Client: The target is a YfiR family protein from Sphingomonadales: MFKLSTLSKLSGLVAVCGLAWATTITLTSAKSSDVDQLRAAIVFNVLRFIEFAPEQRGTIDFCVAPDADGYEAFRSFSGRRAGSRIVLVRTARDGSYSGCDVVYLDSSGRDQIQRASARGRLVIGGGRRFIDNGGTVGLVQSGGQVRFQLNLVAASNSQLTISSRLIRLASKVAR

My starting minibinder is: MTKEERIKVTIKLFEGSIKWYEDALERLQNSPDKDAENKRDVKETKETLAVMKEAFENYLASQ

The predicted pose of the binder on its target:
């Protein structure tokens, strides 16, 4: 609660302009969803339990689809270790996902999921139908929690090895 | 939904999710198997909880 007495000593025009500018910055910052931070933390945990096809790579190229929300939350994890590899986060340039090991989609239809899954990619997204539509890892909000679901057929098709501990942590496993 | 109601729902989502992973960590720590894989999974789960708690603290500070 601010006292108006301090504002009354200032030029009204300057104070009005300053308040408008500060309000604009606040609204821009408010676009970021803190539920996205929780989702990103869960996704980052999932990556620690998944092994990609045998390679000598020290990095995981984590691509956020260009139309997906939450890039800033995932970007905050860029450069962090997930198991033996460093996660590098970027926005995918287009729907080819060239150079991506992981693709994060929002609630996407079957066709977009199938395209992202090509070439052995790990495909993560949101919505209760995501793994039924062929996604590897689905994020769901249920019972006051954000949980994840796994599709082991999709993982096998992408030549991914899923730790048995991750399977026990999943709220649903499609086999 | 008011700003206060959104904040309460978001806090509950953080707390519920963190609790779920804390329970998972406890199960790993109480496992009769203490091999290298178990030790790695305990370490990685602790690190994930730390990241989740950091995100929660940052959220609270932004309110």

Consultant: All structures and binding outcomes here are computed predictions, with no experiment behind them.

Client: Would the binder's E47D variant bind the target better or worse than the starting design?

Consultant: Neither; it is predicted to bind about the same. The substitution shortens an acidic side chain on helix 2 and keeps its charge. Neither design settles into a reliable position on the target, so there are no contacts to compare. The starting design remains the incumbent, the best so far.

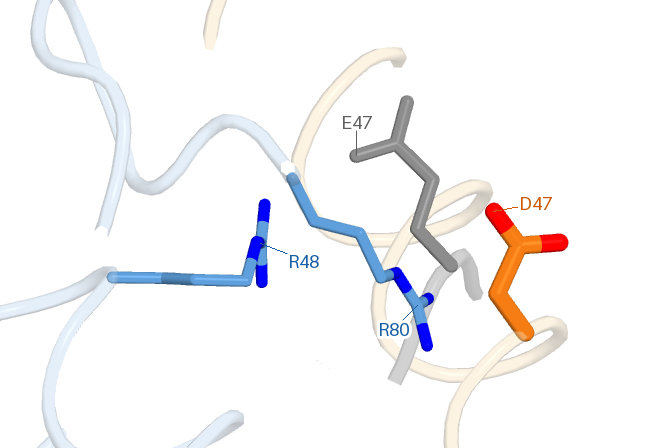
E47D near target R48 and R80, with the old side chain gray, the new one orange and target residues blue. The close-ups each come from a single predicted structure, whose polar contacts are dashed; some don't hold up in repeat predictions, and the text doesn't count them.

Client: In terms of binding, is W20I an improvement or a regression over the incumbent?

Consultant: A predicted improvement. The binder now docks convincingly, with I20 on helix 1 resting against Q145 and R147 of a target strand. Isoleucine may fit along the nonpolar stems of those side chains more easily than bulky tryptophan. This variant becomes the incumbent.

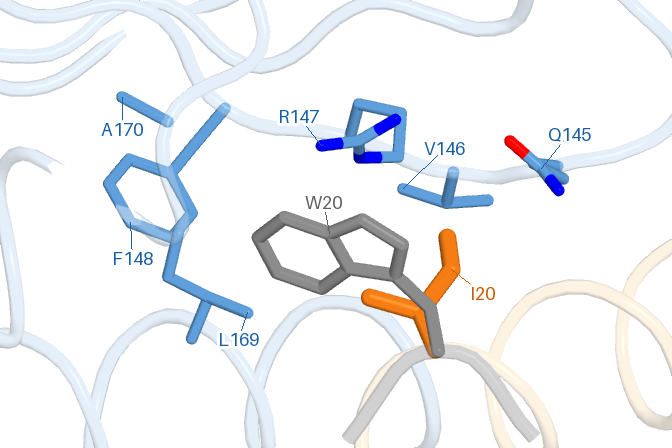
W20I beside target Q145, V146, R147 and F148.

Client: Is the S17Y variant going to bind the target worse?

Consultant: Yes, far worse, by prediction. In the incumbent, S17 on helix 1 sits against target L38 and hydrogen-bonds to the backbone of target V146. With tyrosine, no dependable complex emerges. Its ring probably crowds this spot and carries the hydroxyl too far out to make the same bond.

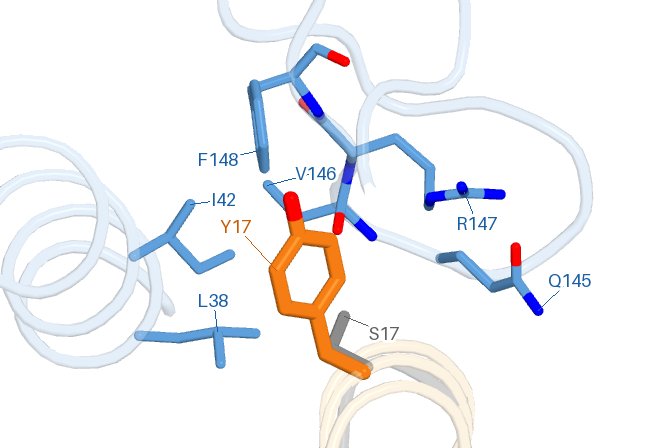
S17Y laid onto the incumbent's pose, near target L38, I42 and V146.

Client: Should I expect R6Q/L13E/E37K to boost binding?

Consultant: No, expect a steep decline. Binder R6 and E37 form salt bridges with target D34 and R165 respectively, while binder L13 lies across target Q141 and G144 through V146. The variant has no clear docking position. Neutralizing one charge, reversing another and charging a nonpolar contact could each matter, and this comparison cannot separate them.

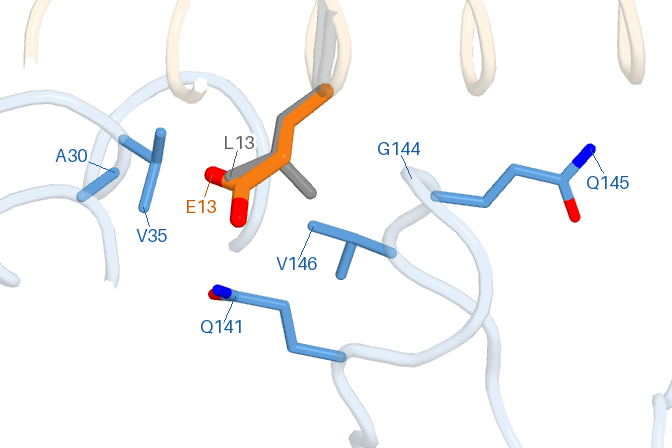
L13E laid onto the incumbent's pose, near target Q141, G144, Q145 and V146.

Client: What does R6M/K12N/Y59W do to complex formation?

Consultant: It is predicted to be strongly disfavoured. The incumbent holds target D34 from both helices, through a salt bridge from R6 and packing by Y59, while its K12 grazes target G144. The variant cannot be placed reliably. Disturbing both partners of D34 is a plausible cause, though no substitution is isolated.

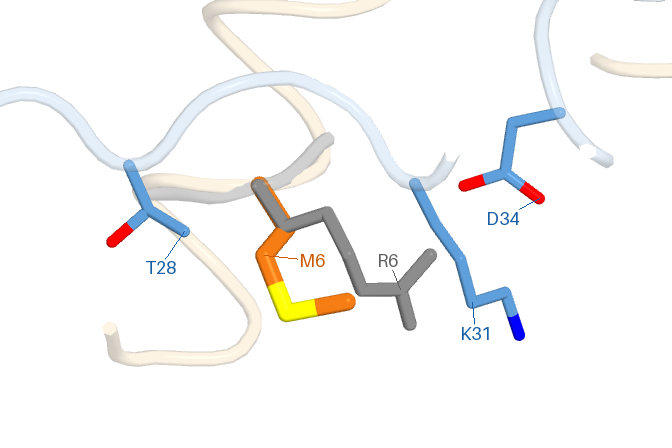
R6M laid onto the incumbent's pose, near target T28, K31 and D34.

Client: Would F14E/E47Q/Y59Q bind better or worse than the incumbent?

Consultant: Far worse, the prediction says. Binder F14 packs against target L38, binder E47 pairs with target R48, and binder Y59 leans on target D34. The variant gives up two aromatic surfaces and the charge behind that pairing, which together may explain why it finds no definite pose.

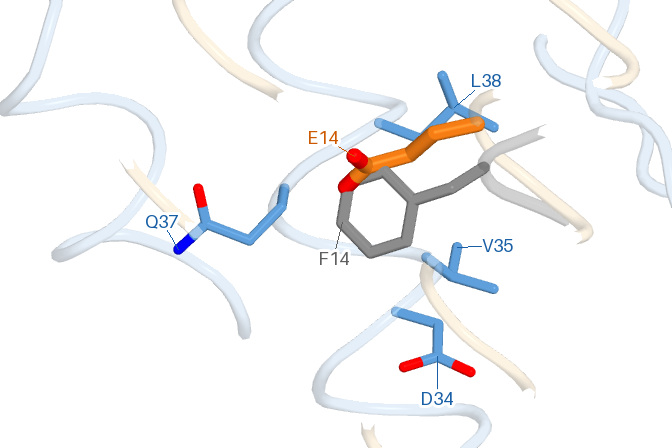
F14E beside target D34, V35, Q37 and L38.

Client: Is G16S/N38L/Y59N an improvement or a regression in binding?

Consultant: A large predicted regression. Binder G16 only brushes target G144 and Q145, and binder N38 just reaches target R165, whereas Y59 has its ring against target D34. Docking becomes uncertain. The lost ring or a new side chain close to the target strand could be responsible, and N38L cannot be excluded.

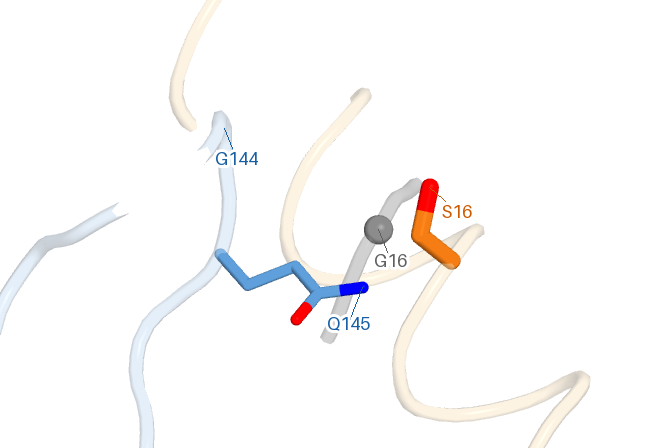
G16S laid onto the incumbent's pose, near target G144 and Q145.

Client: Is K12M going to bind worse?

Consultant: Yes, it is modelled as much worse. K12 on helix 1 makes only glancing contact with target G144, yet uncharged methionine leaves the binder without a trustworthy pose. The contacts do not explain an effect this large. The incumbent still carries only W20I.

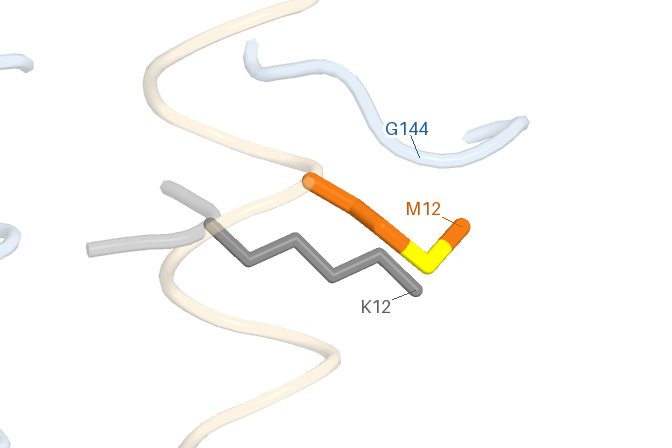
K12M beside target G144.

Client: Should I expect a boost from I7V/E37K/T48I?

Consultant: Yes, a large boost is predicted. On helix 2, T48 touches and hydrogen-bonds to target N45. Isoleucine keeps that packing, has a backbone hydrogen bond to N45 and also reaches target F49, whose ring suits a nonpolar neighbour. Binder position 7 has no persistent contact either way, and E37K trades a salt bridge with target R165 for possible repulsion near target R168.

Elsewhere, binder R6 and T10 gain packing against target D34, and binder F14 against target Q37. Binder Y21, L28 and E44 lose theirs against target N45, R165 and R48, respectively. T48I offers the most obvious chemical rationale, but the gain belongs to the set, and all three substitutions carry forward.

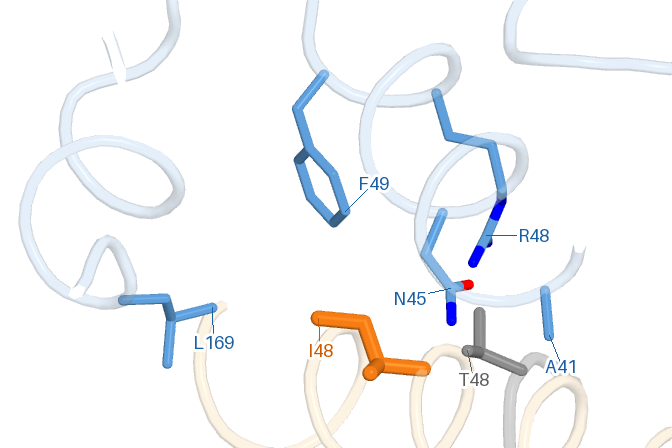
T48I among target A41, N45, R48, F49 and L169.

Client: Predict the effect of E44D/T45K/E47H on complex formation.

Consultant: It is predicted to be essentially unaffected. Binder D44 stays against target F49 and adds salt bridges to target R48 and R165, while binder H47 packs against R48 without glutamate's salt bridge. Binder position 45 exchanges a faint touch on target R165 for packing on target L169. Other contacts come and go, including the loss of binder G16's backbone hydrogen bond to target Q145. The changes seem to cancel, and the incumbent stays.

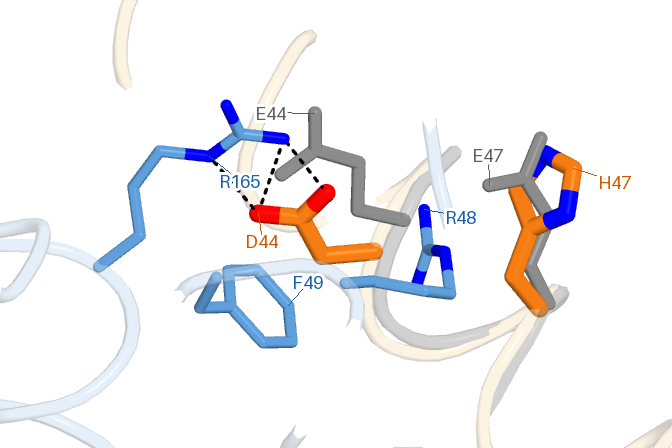
E44D and E47H beside target R48, F49 and R165.

Client: Would L13M/D41E/E44N bind better or worse?

Consultant: Much worse, as computed. The incumbent's L13 covers target Q141, G144 and Q145, its D41 lies against target R165 and pairs with R168, and its E44 touches target F49. The substitutions look mild, with only E44N removing a charge, yet no convincing complex forms. The blame cannot be assigned from this variant.

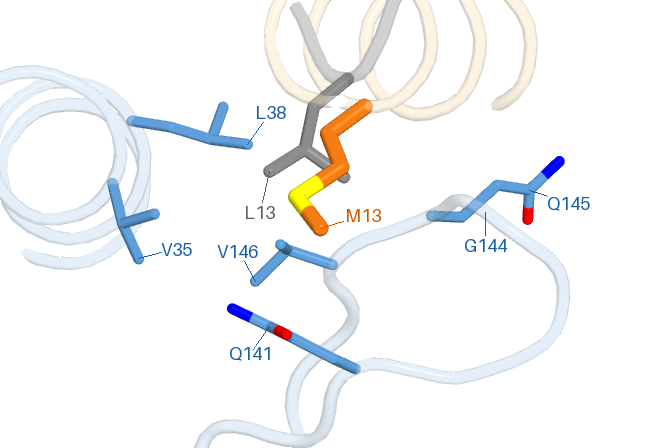
L13M near target V35, L38, Q141, G144 and Q145.

Client: For binding, is L13P/Y21R/R40V an improvement or a regression?

Consultant: A predicted regression. The binder docks differently, losing L13's contacts around target Q145 and Y21's packing on target L169. Its P13 now skims target Q56 through G58, its R21 pairs with target D61 but nears positively charged R90, and its position 40, previously free, meets target R93. Proline may distort helix 1, and arginine is probably a poor partner for L169. The new contacts apparently do not compensate.

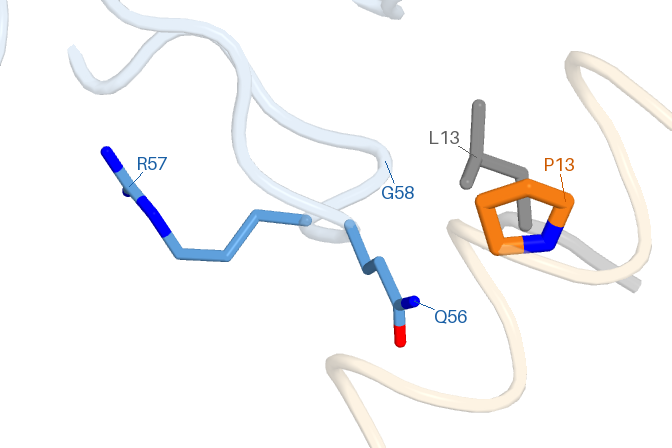
L13P near target Q56, R57 and G58, with the old binder laid onto the new pose.

Client: Is A24S going to bind worse?

Consultant: No, it is expected to bind about equally. A24 on helix 1 lightly touches target L169, whereas serine hydrogen-bonds to target R165. Such a bond may gain little when both partners could bond to water instead. The incumbent keeps alanine.

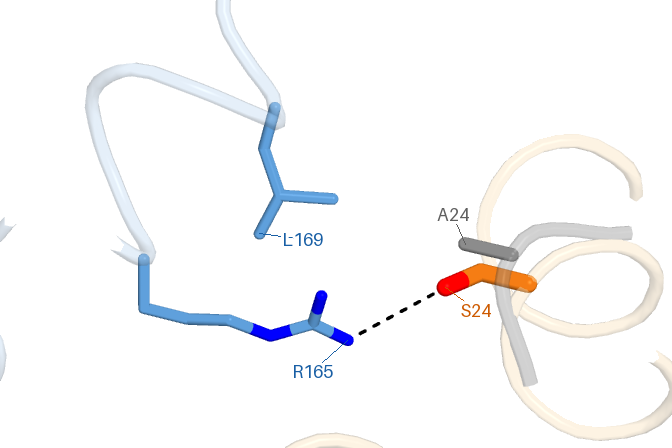
A24S beside target R165 and L169.

Client: Should I expect V9K/V42I/I48M to boost binding?

Consultant: Yes, a boost is predicted. Binder positions 9 and 42 make no lasting target contact before or after. M48 keeps isoleucine's contacts with target N45 and F49 and extends to target R165 and L169, suggesting that a longer, flexible side chain fills this patch more fully, though its effect is not isolated.

Binder Y59 also gains a hydrogen bond to target D34 and loses a backbone one to target Q37. Binder D41 loses its salt bridge to target R168, and binder V51 its packing on target F77. This variant becomes the incumbent.

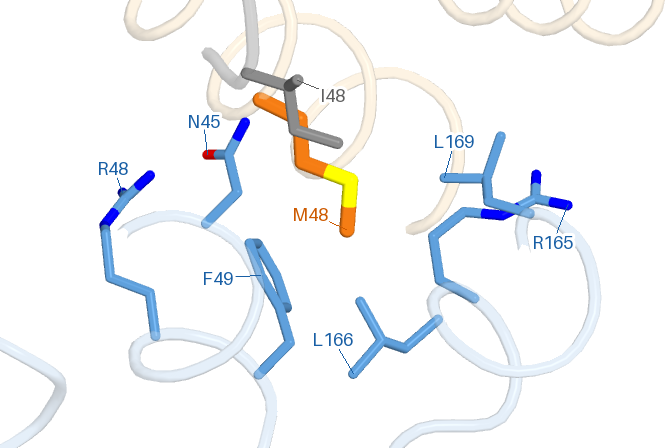
I48M among target N45, F49, R165 and L169.

Client: How does L13M alone affect complex formation?

Consultant: It is predicted to make little difference. Methionine covers target Q141, G144 and Q145 just as leucine does, so either nonpolar side chain appears adequate. That points toward D41E, E44N or the combination in the earlier L13M/D41E/E44N decline, although the background has changed. The incumbent keeps L13.

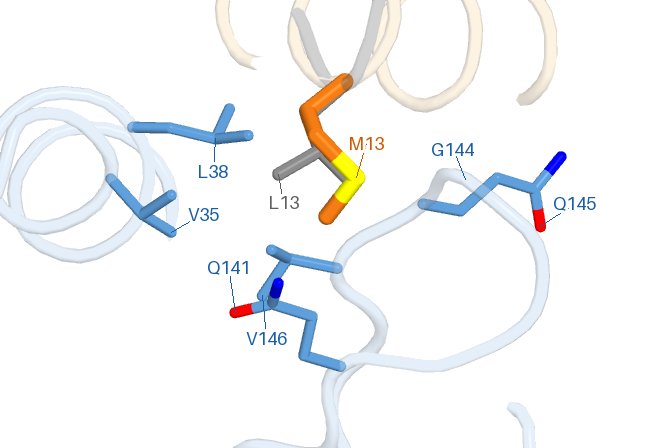
L13M beside target Q141, G144, Q145 and V146.

Client: Would S17V/Y21W/E47A bind better or worse than the incumbent?

Consultant: Far worse, in the prediction. Binder V17 packs against target L38 and V146 but lacks serine's hydroxyl for the bond to the V146 backbone. Binder A47 has a backbone hydrogen bond to target R48 in place of a salt bridge. Binder W21 keeps target L169 and adds N45 and F148, while G16's backbone bond to target Q145 disappears. The added packing seemingly cannot repay the lost polar interactions.

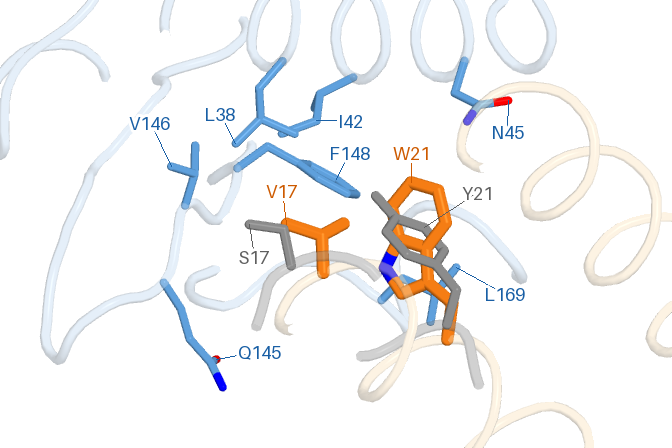
S17V and Y21W among target L38, N45, V146, F148 and L169.

Client: Is G16D/M48L/M52P an improvement or a regression?

Consultant: A severe regression in predicted binding. Binder D16 retains the backbone bond to target Q145. Binder L48 keeps target N45 and F49 but no longer reaches R165 or L169. Where binder M52 packs against target A41 and I42, proline only grazes target L38, A41 and N45. Proline also lacks the amide hydrogen a helix relies on, so it may disturb helix 2, though the other substitutions could contribute.

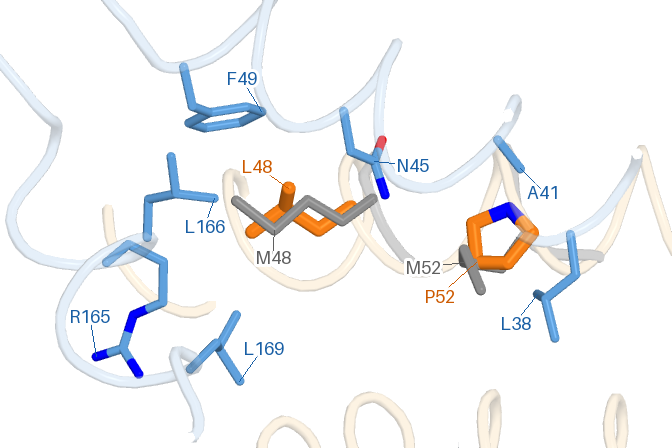
M48L and M52P near target L38, A41, N45, F49 and L169.

Client: Is K37E/M48I/K53R going to bind worse?

Consultant: No, about equally, as modelled. Binder E37 removes the like charge near target R168, and binder D41 regains its salt bridge there. Binder I48 keeps target N45 and F49 but gives up R165 and L169, and binder position 53 stays out of steady contact. Better charge matching may offset the reduced packing. The incumbent is retained.

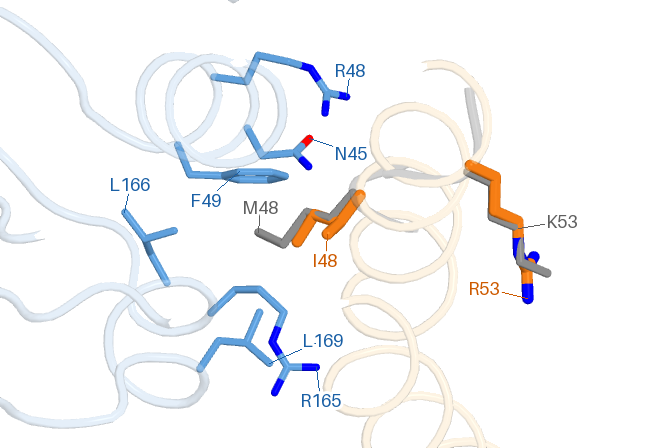
M48I and K53R, with target N45, F49, R165 and L169.

Client: Which design comes out best overall?

Consultant: The one carrying I7V/V9K/W20I/E37K/V42I/T48M. It has a confidently modelled interface and is predicted to bind far better than the start: MTKEERVKKTIKLFEGSIKIYEDALERLQNSPDKDAKNKRDIKETKEMLAVMKEAFENYLASQ

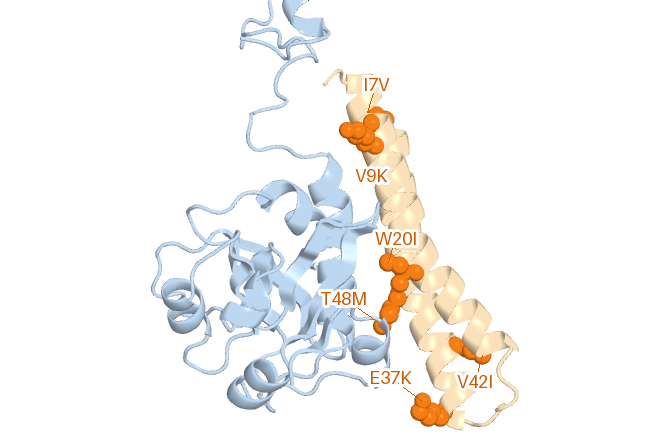
The whole final complex, with the target pale blue, the binder pale orange and side chains that differ from the start as orange spheres.

Client: What does this target want from a binder?

Consultant: On helix 1, the predictions favour a close fit along target Q141 to R147: leucine or methionine at 13, a backbone bond from G16, a small hydrogen-bonding serine at 17, and isoleucine over tryptophan at 20. The binder's aromatic F14 and Y21 cover target L38 and L169.

On helix 2, they favour methionine or isoleucine at 48 against target N45 and F49, supported by nonpolar V51 and M52 around target A41. Around this core, binder R6 and Y59 hold target D34, and the binder's acidic E47 and E54 pair with target R48 and R80. Many of these preferences rest on grouped substitutions or on contacts alone.

The predictions argue against a bulky residue at binder position 17 and methionine at 12. Less directly, they warn against proline within either helix, acidic residues at 13 or 14, and removing the partners of target D34.